The target is an alpha-galactosidase from the fabid plants, possibly a single domain of the enzyme: MVWAGPLSGSRLAVVLWNRCSVASTITTDWNVLGLKPNTSVSVRDLWLHEDVEGDAVSSFGAEVDPHDCKMFIFTPVATSRAEM

The starting design is a 93-residue minibinder: GASFFDGSLPIEPITVRFEGRIYPAYFVGVVRAEEKVSEDEAIYSVKLLILIDLGNAESRVFDRSFTVRLPVDVDIEEFFEEIMEDLVREIEQ

Predicted structure:
């Protein structure tokens, strides 16, 4: 299960929740979150108090222990100006 | 099941007082039954987190993690309310 709520600065709080009795990869995508398809975000893991390496685009997922959750802040990354 | 709380994951919008100001926040709590110690009691792992939105793309997180021995028929929502209120009060200091 995936939950999301708005934060200031166009950020999202995101929870990946495993209601099952076995560890599972819980995945979400931008359609579900209501993010524009090309939005790039940096991800902070709130329980671990650390940033996830690399930006996410289009989807994000993590393995979650049984009956547990992981919680993140998604922060939009300013698109660098690039010549097309 | 009866020995396991994972029912409603209330990511609930709440408000907290932090450093003299009122902010919106989210509360998340997880309780898992780890070990049954008798017919009537179990050891639970508990973790809870309050995410405070300070505005201007800034946030503050307060979280707790611990184990506790509770009756297998404990009212988990009532238990969460109590520990959330304790954490909120600690934040208000």
């Amino acid at each position: 299960m995936v939950w999301a709520g708005p934060l200031s600065g166009s950020r999202l709080a995101v929870v990946l929740w495993n209601r099952c009795s076995v560890a599972s990869t819980i995945t979400t995508d931008w359609n579900v979150l209501g993010l524009k398809p090309n939005t790039s975000v940096s991800v902070r893991d709130l329980w671990l108090h650390e940033d996830v390496e690399g930006d996410a685009v289009s989807s994000f997922g993590a393995e979650v222990d049984p009956h547990d959750c992981k919680m993140f802040i998604f922060t939009p990354v300013a698109t660098s100006r690039a010549e097309m | 099941g009866a020995s396991f709380f994972d029912g409603s994951l209330p990511i609930e919008p709440i408000t907290v007082r932090f450093e003299g100001r009122i902010y919106p926040a989210y509360f998340v709590g997880v309780v898992r039954a780890e070990e049954k110690v008798s017919e009537d009691e179990a050891i639970y792992s508990v973790k809870l987190l309050i995410l405070i939105d300070l505005g201007n793309a800034e946030s503050r997180v307060f979280d707790r993690s611990f184990t506790v021995r509770l009756p297998v028929d404990v009212d988990i929502e009532e238990f969460f309310e109590e520990i959330m209120e304790d954490l909120v009060r600690e934040i208000e200091q």

The site is built mostly from the target's strands. Its Trp3, Leu7, Val15, Leu46, Trp47, Met71 and Ile73 form a hydrophobic surface, with polar groups at Ser8 and Arg11 and at His67 and Asp68. The binder meets this surface with four strands of its own. All structures and effects on binding described here are computed by a model, not measured. Each round mutates the parent sequence, meaning the best design so far, and is compared with it.

## Round 1: G55Y+N56Q

The binder's Gly55, in strand 3, and Asn56, in the following loop, both graze the target's Ser8. Changing them to tyrosine and glutamine leaves the ranking about the same. The Gln56 backbone now hydrogen-bonds to Ser8, but Tyr55 still makes little contact, so its large ring seems to find nothing useful to cover. The parent sequence stays.

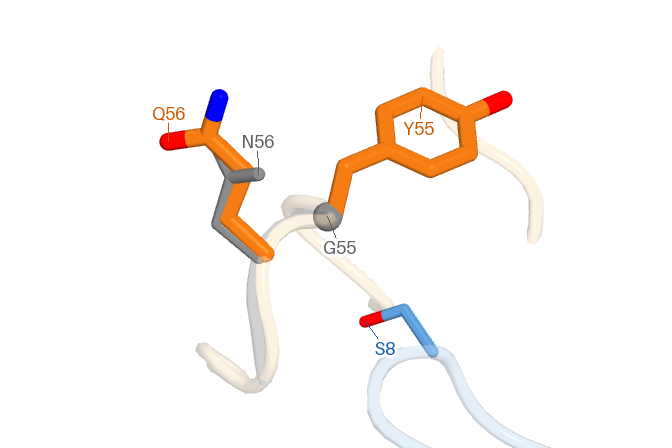
G55Y+N56Q beside the target's Ser8, with old side chains in gray, new ones in orange and the target in blue. Only one of the repeated predictions is pictured each time, with dashes for its possible hydrogen bonds; the discussion ignores those that don't recur across predictions.

## Round 2: V28L+L51M

The binder's Val28, in strand 2, rests on the target's Met71, while Leu51, in strand 3, sits among the target's Leu7, Leu46, Met71 and Ile73. These mutations are expected to reduce affinity and are dropped.

Leu28 adds contacts with the target's Trp47 and Cys69, and the binder's Ile11 reaches the target's Trp17, but Met51 loses Met71. Touching more residues need not mean fitting better. The longer side chains may disturb the hydrophobic packing, though either mutation could be responsible.

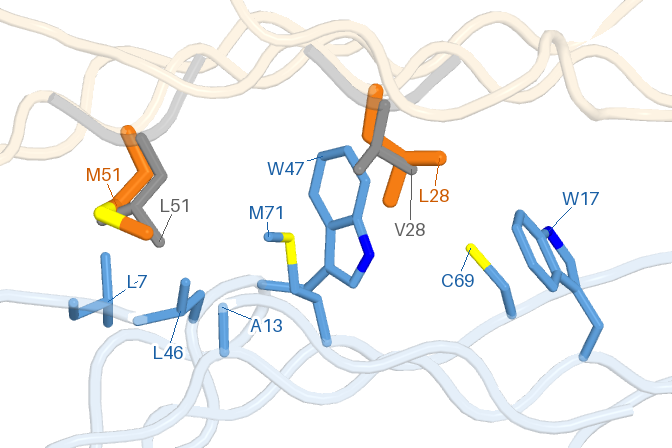
V28L+L51M among the target's Leu7, Leu46, Trp47, Cys69 and Met71.

## Round 3: V30Q+L49V

In the binder's strand 2, Val30 touches the target's Cys69. In strand 3, Leu49 lies against the target's Leu46, Trp47 and Met71. The variant ranks worse and is set aside.

Gln30 hydrogen-bonds to the target's Asp68 and His67 backbone, but neither the shorter Val49 nor the binder's Leu51 now reaches Leu46. Interface hydrogen bonds replace bonds to water, so they may gain too little to offset the lost packing.

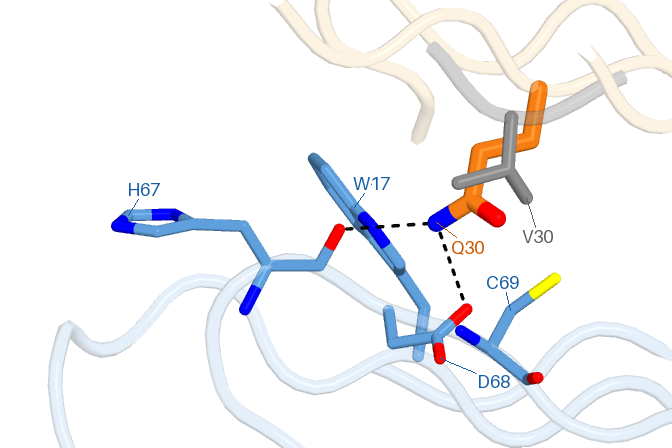
V30Q with the target's Trp17, His67, Asp68 and Cys69.

## Round 4: E12Q+G29A

Neither Glu12, in the binder's strand 1, nor Gly29, in strand 2, has a lasting contact with the target. The pair is expected to enhance affinity, and this design becomes the parent sequence.

Gln12 and Ala29 have no lasting contact either, so the contacts do not explain the gain. Alanine may steady a strand that glycine leaves flexible, or removing a negative charge may help this acidic binder.

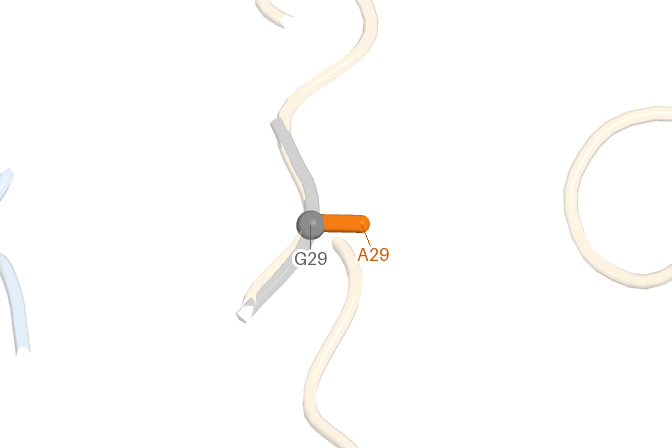
G29A in the binder, with no target residue near enough to be drawn.

## Round 5: L9I+K47L

The binder's Leu9, in strand 1, touches the target's Trp17. Lys47, in strand 3, leans on the target's Trp47, forms a salt bridge with Asp68 and hydrogen-bonds to the Cys69 backbone. This variant ranks far worse, and the parent sequence is kept.

Ile9 holds on to Trp17 and adds Cys69. Leu47 retains only Trp47, which the binder's Asp63 no longer touches. The likelier cause is the loss of lysine's charged tip, since leucine can imitate only the hydrocarbon stem.

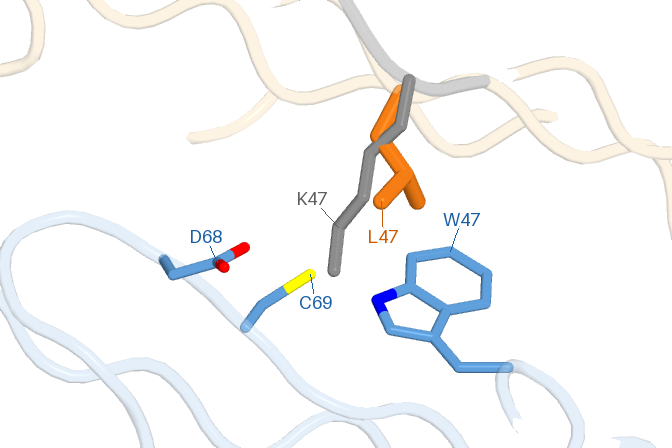
K47L with the target's Trp47, Asp68 and Cys69.

## Round 6: L48T+L49Y

These mutations are neighbors in the binder's strand 3, where Leu48 brushes the target's Trp47 and Leu49 covers the target's Leu46, Trp47 and Met71. Together they are expected to reduce affinity, so neither is retained.

Both new residues keep the same partners, and the binder's Val28 gains the target's Val15, leaving no obvious explanation in the contacts. Tyrosine's bulk and hydroxyl may suit this patch less well than leucine does.

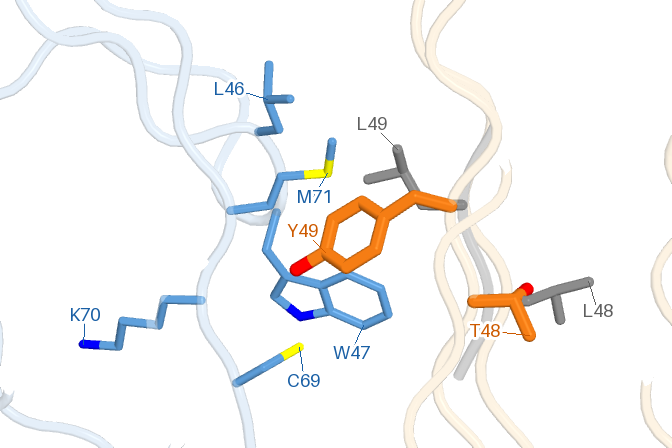
L48T+L49Y near the target's Leu46, Trp47 and Met71.

## Round 7: Y26E+R32L

Both positions lie in the binder's strand 2. Tyr26 spreads over the target's Trp3, Gly5, Pro6, Leu7 and Ala13 and hydrogen-bonds to the Pro6 backbone. Arg32 bonds to the target's Pro66 backbone, touches His67 and pairs with Asp68. The mutations are expected to reduce affinity greatly and are discarded.

Glu26 merely skims Leu7, Leu32 touches Asp68 without a salt bridge, and the binder's Leu51 loses the target's Met71. A charge now faces a nonpolar patch and a hydrocarbon faces an acid. Either mismatch could be costly.

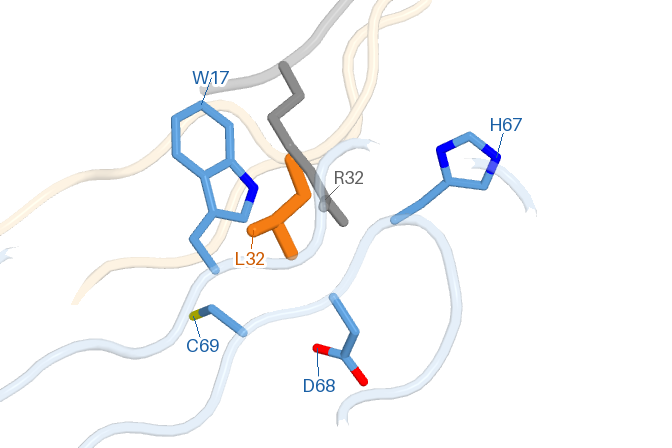
R32L with the target's Trp17, His67, Asp68 and Cys69, with the old binder superimposed on the new pose.

## Round 8: L48A+E58I

The binder's Leu48 has only slight contact with the target's Trp47, and Glu58, in strand 4, bonds through its backbone to the target's Arg11. Predicted affinity is essentially unchanged, and the parent sequence stands.

Ala48 still brushes Trp47. Ile58 loses the hydrogen bond and grazes the target's Ser8 and Arg11, while the binder's Val28 picks up the target's Val15. Neither original side chain appears essential.

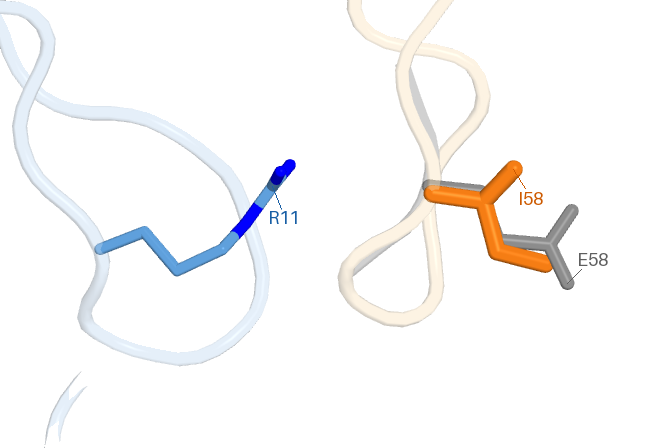
E58I next to the target's Arg11.

## Round 9: L49N+D63P

The binder's Leu49 contacts the target's Leu46, Trp47 and Met71. Asp63, in strand 4, also touches Trp47 and hydrogen-bonds to the target's His49. The design ranks worse and is not carried forward.

Asn49 bonds to the Leu46 backbone but keeps packing only with Trp47. Pro63 touches His49 without a hydrogen bond. As with valine and tyrosine, asparagine may fit position 49 less well than leucine, although proline could also strain strand 4.

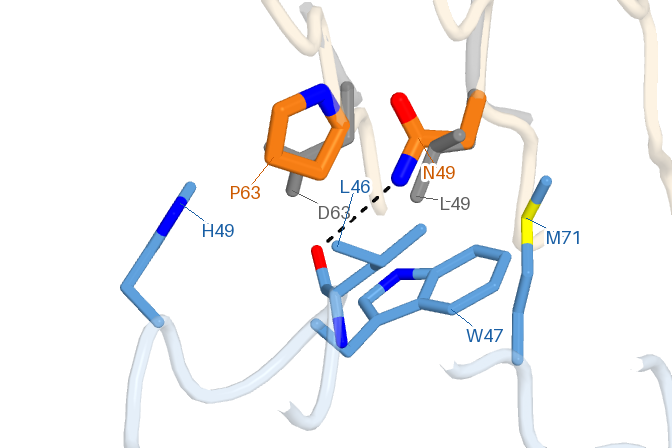
L49N+D63P with the target's Leu46, Trp47, His49 and Met71.

## Round 10: P10K+A33P

A proline leaves the binder's strand 1 and another enters strand 2. Neither Pro10 nor Ala33 contacts the target consistently. The result ranks better and becomes the parent sequence, with E12Q+G29A still in place.

Pro33 now rests against the target's His67, and the binder's Val28 reaches the target's Val15, while Lys10 finds no steady partner. The proline ring may add packing and stiffen the backbone beside the binder's Arg32. Alternatively, strand 1 may benefit from losing its proline.

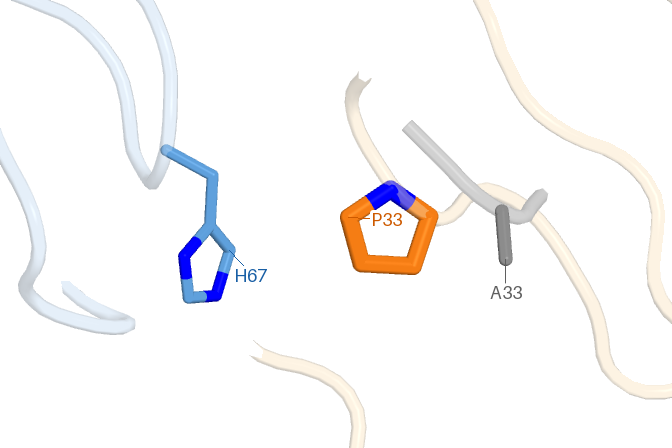
A33P beside the target's His67.

## Round 11: D6E+I11L

In the current parent sequence, the loop residue Asp6 bonds through its backbone to the target's His67, and Ile11, in strand 1, lies on the target's Trp3 and Val15. The ranking hardly moves, so the mutations are not adopted. Glu6 and Leu11 reproduce those contacts, which suggests that both positions accept a chemically similar side chain.

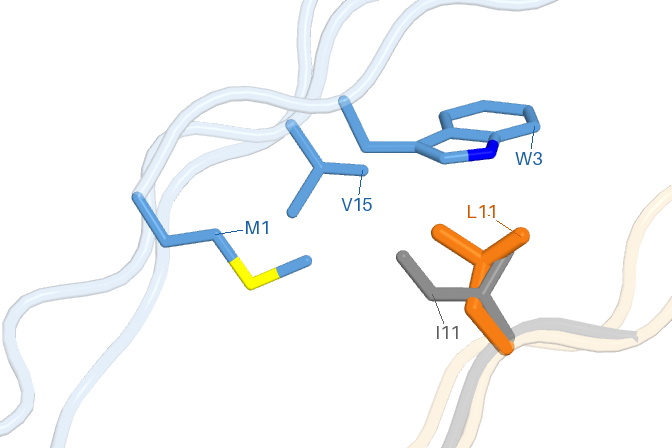
I11L with the target's Met1, Trp3 and Val15.

## Round 12: A2P+L48I

Ala2, in the binder's N-terminal loop, has no regular target partner, and Leu48 is only lightly in touch with the target's Trp47. The variant ranks about level with the parent sequence, which stays.

Pro2 remains unengaged, and Ile48 makes a backbone hydrogen bond to Trp47. With alanine also tolerated, the side chain at position 48 seems to matter little, pointing to L49Y as the likelier problem in round 6.

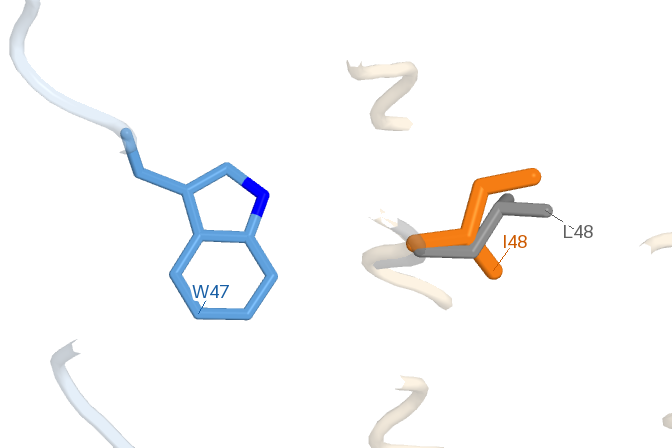
L48I near the target's Trp47.

## Round 13: L51I+D53P

The binder's Leu51 sits among the target's Leu7, Leu46, Met71 and Ile73. Farther along strand 3, Asp53 touches Leu7, hydrogen-bonds to the side chain and backbone of the target's Ser8, and forms a salt bridge with its Arg11. This pair is expected to reduce affinity sharply and is dropped.

Ile51 keeps only Leu7 and Ile73, and Pro53 only Leu7. A backbone bond to Ser8 shifts from the binder's Ala57 to its Gly55. Proline cannot replace the carboxylate's polar bonds, and isoleucine branches differently from leucine, so both mutations plausibly contribute.

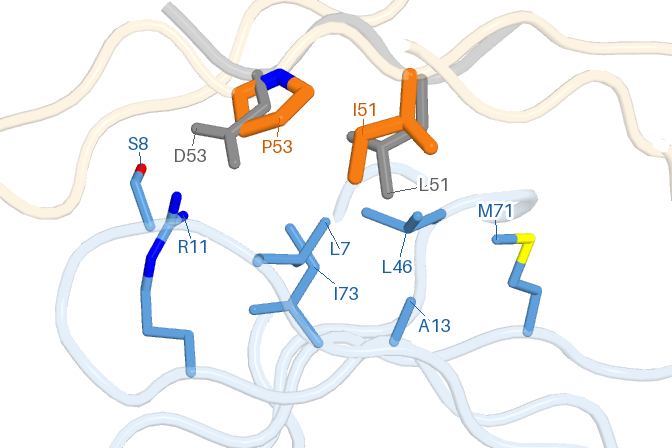
L51I+D53P with the target's Leu7, Ser8, Arg11, Leu46, Met71 and Ile73.

## Round 14: K47Y+L51F

Aromatic rings replace the binder's Lys47, which engages the target's Trp47, Asp68 and Cys69, and its Leu51, which covers the target's Leu7, Leu46, Met71 and Ile73. The design ranks far worse, leaving the parent sequence in place.

Tyr47 keeps Trp47 but neither polar bond, and Phe51 loses Met71. The binder's Leu49 gains Met71, but its Val28, Val61 and Asp63 all lose packing contacts. The missing charge probably hurts again, and the rings may be too bulky for close packing.

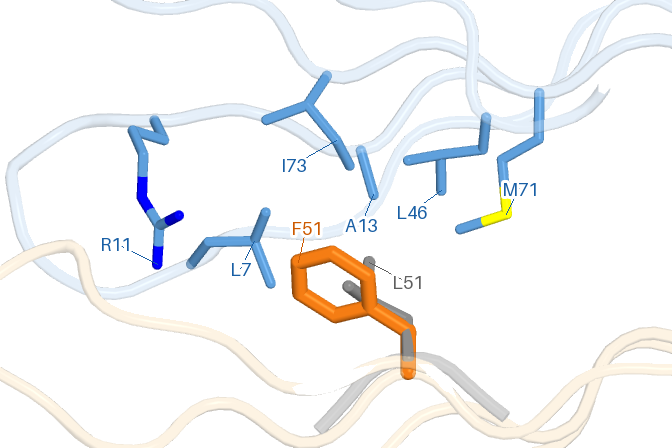
L51F among the target's Leu7, Leu46, Met71 and Ile73.

## Round 15: V31Q+K47L

The binder's Val31, in strand 2, just skims the target's His67, while Lys47 has its usual target partners, Trp47, Asp68 and Cys69. The mutations are expected to reduce affinity and are not kept.

Gln31 is as peripheral as valine, and Leu47 again lacks the salt bridge and hydrogen bond. The binder's Leu9 and Val28 also lose some packing. Every replacement of Lys47 has ranked below its parent sequence despite different accompanying mutations, which supports a role for its charged tip.

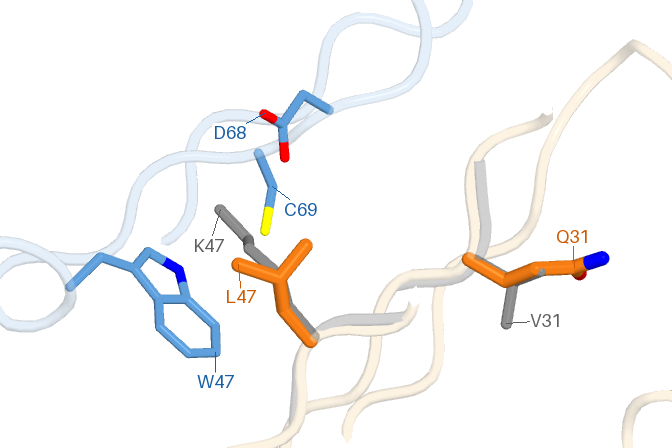
V31Q+K47L with the target's Trp47, Asp68 and Cys69.

## Round 16: D53Y+N56V

The binder's Asp53 touches the target's Leu7 and bonds to its Ser8 and Arg11, while the binder's Asn56 grazes Ser8. The variant ranks worse and is set aside.

Tyr53 retains only Leu7, and the binder's Ala57 loses Ser8 and Arg11. New contacts, including Val56 against the target's Gly9, apparently do not compensate. As with proline at position 53, the likely cost is the polar network around the aspartate.

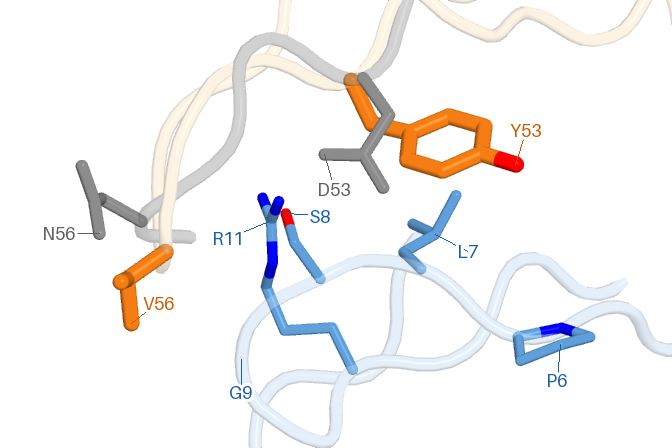
D53Y+N56V with the target's Leu7, Ser8, Gly9 and Arg11.

## The final design

The best design carries P10K+E12Q+G29A+A33P, from rounds 4 and 10, and ranks far better than the start: GASFFDGSLKIQPITVRFEGRIYPAYFVAVVRPEEKVSEDEAIYSVKLLILIDLGNAESRVFDRSFTVRLPVDVDIEEFFEEIMEDLVREIEQ

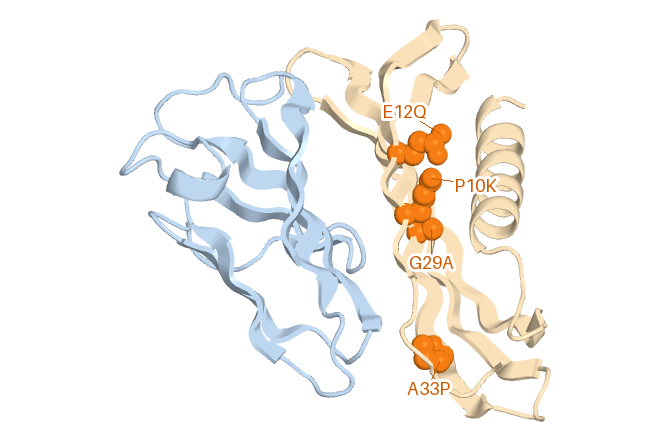
The final complex, with the target in pale blue, the binder in pale orange and the side chains of P10K+E12Q+G29A+A33P as orange spheres.

## What this target wants from a binder

The predictions favor a closely fitted hydrophobic center, with the binder's Leu49 on the target's Leu46 and Trp47, and its Leu51 among the target's Leu7, Leu46, Met71 and Ile73. Binder valines at 28 and 30 lie alongside, the aromatic Tyr26 covers the patch around the target's Trp3, and binder position 11 accepts isoleucine or leucine.

Around that center they favor complementary charges: the binder's Lys47 and Arg32 for the target's Asp68, and the binder's Asp53 for the target's Arg11 and nearby Ser8. Because the mutations all come in pairs, these assignments remain inferences.

The modelled gains come from positions that start with no steady target contact, with the main interface residues left intact. The predictions argue against removing the charge at binder positions 47 or 53, reshaping the leucines at 49 or 51, or trading hydrophobic packing for new polar groups.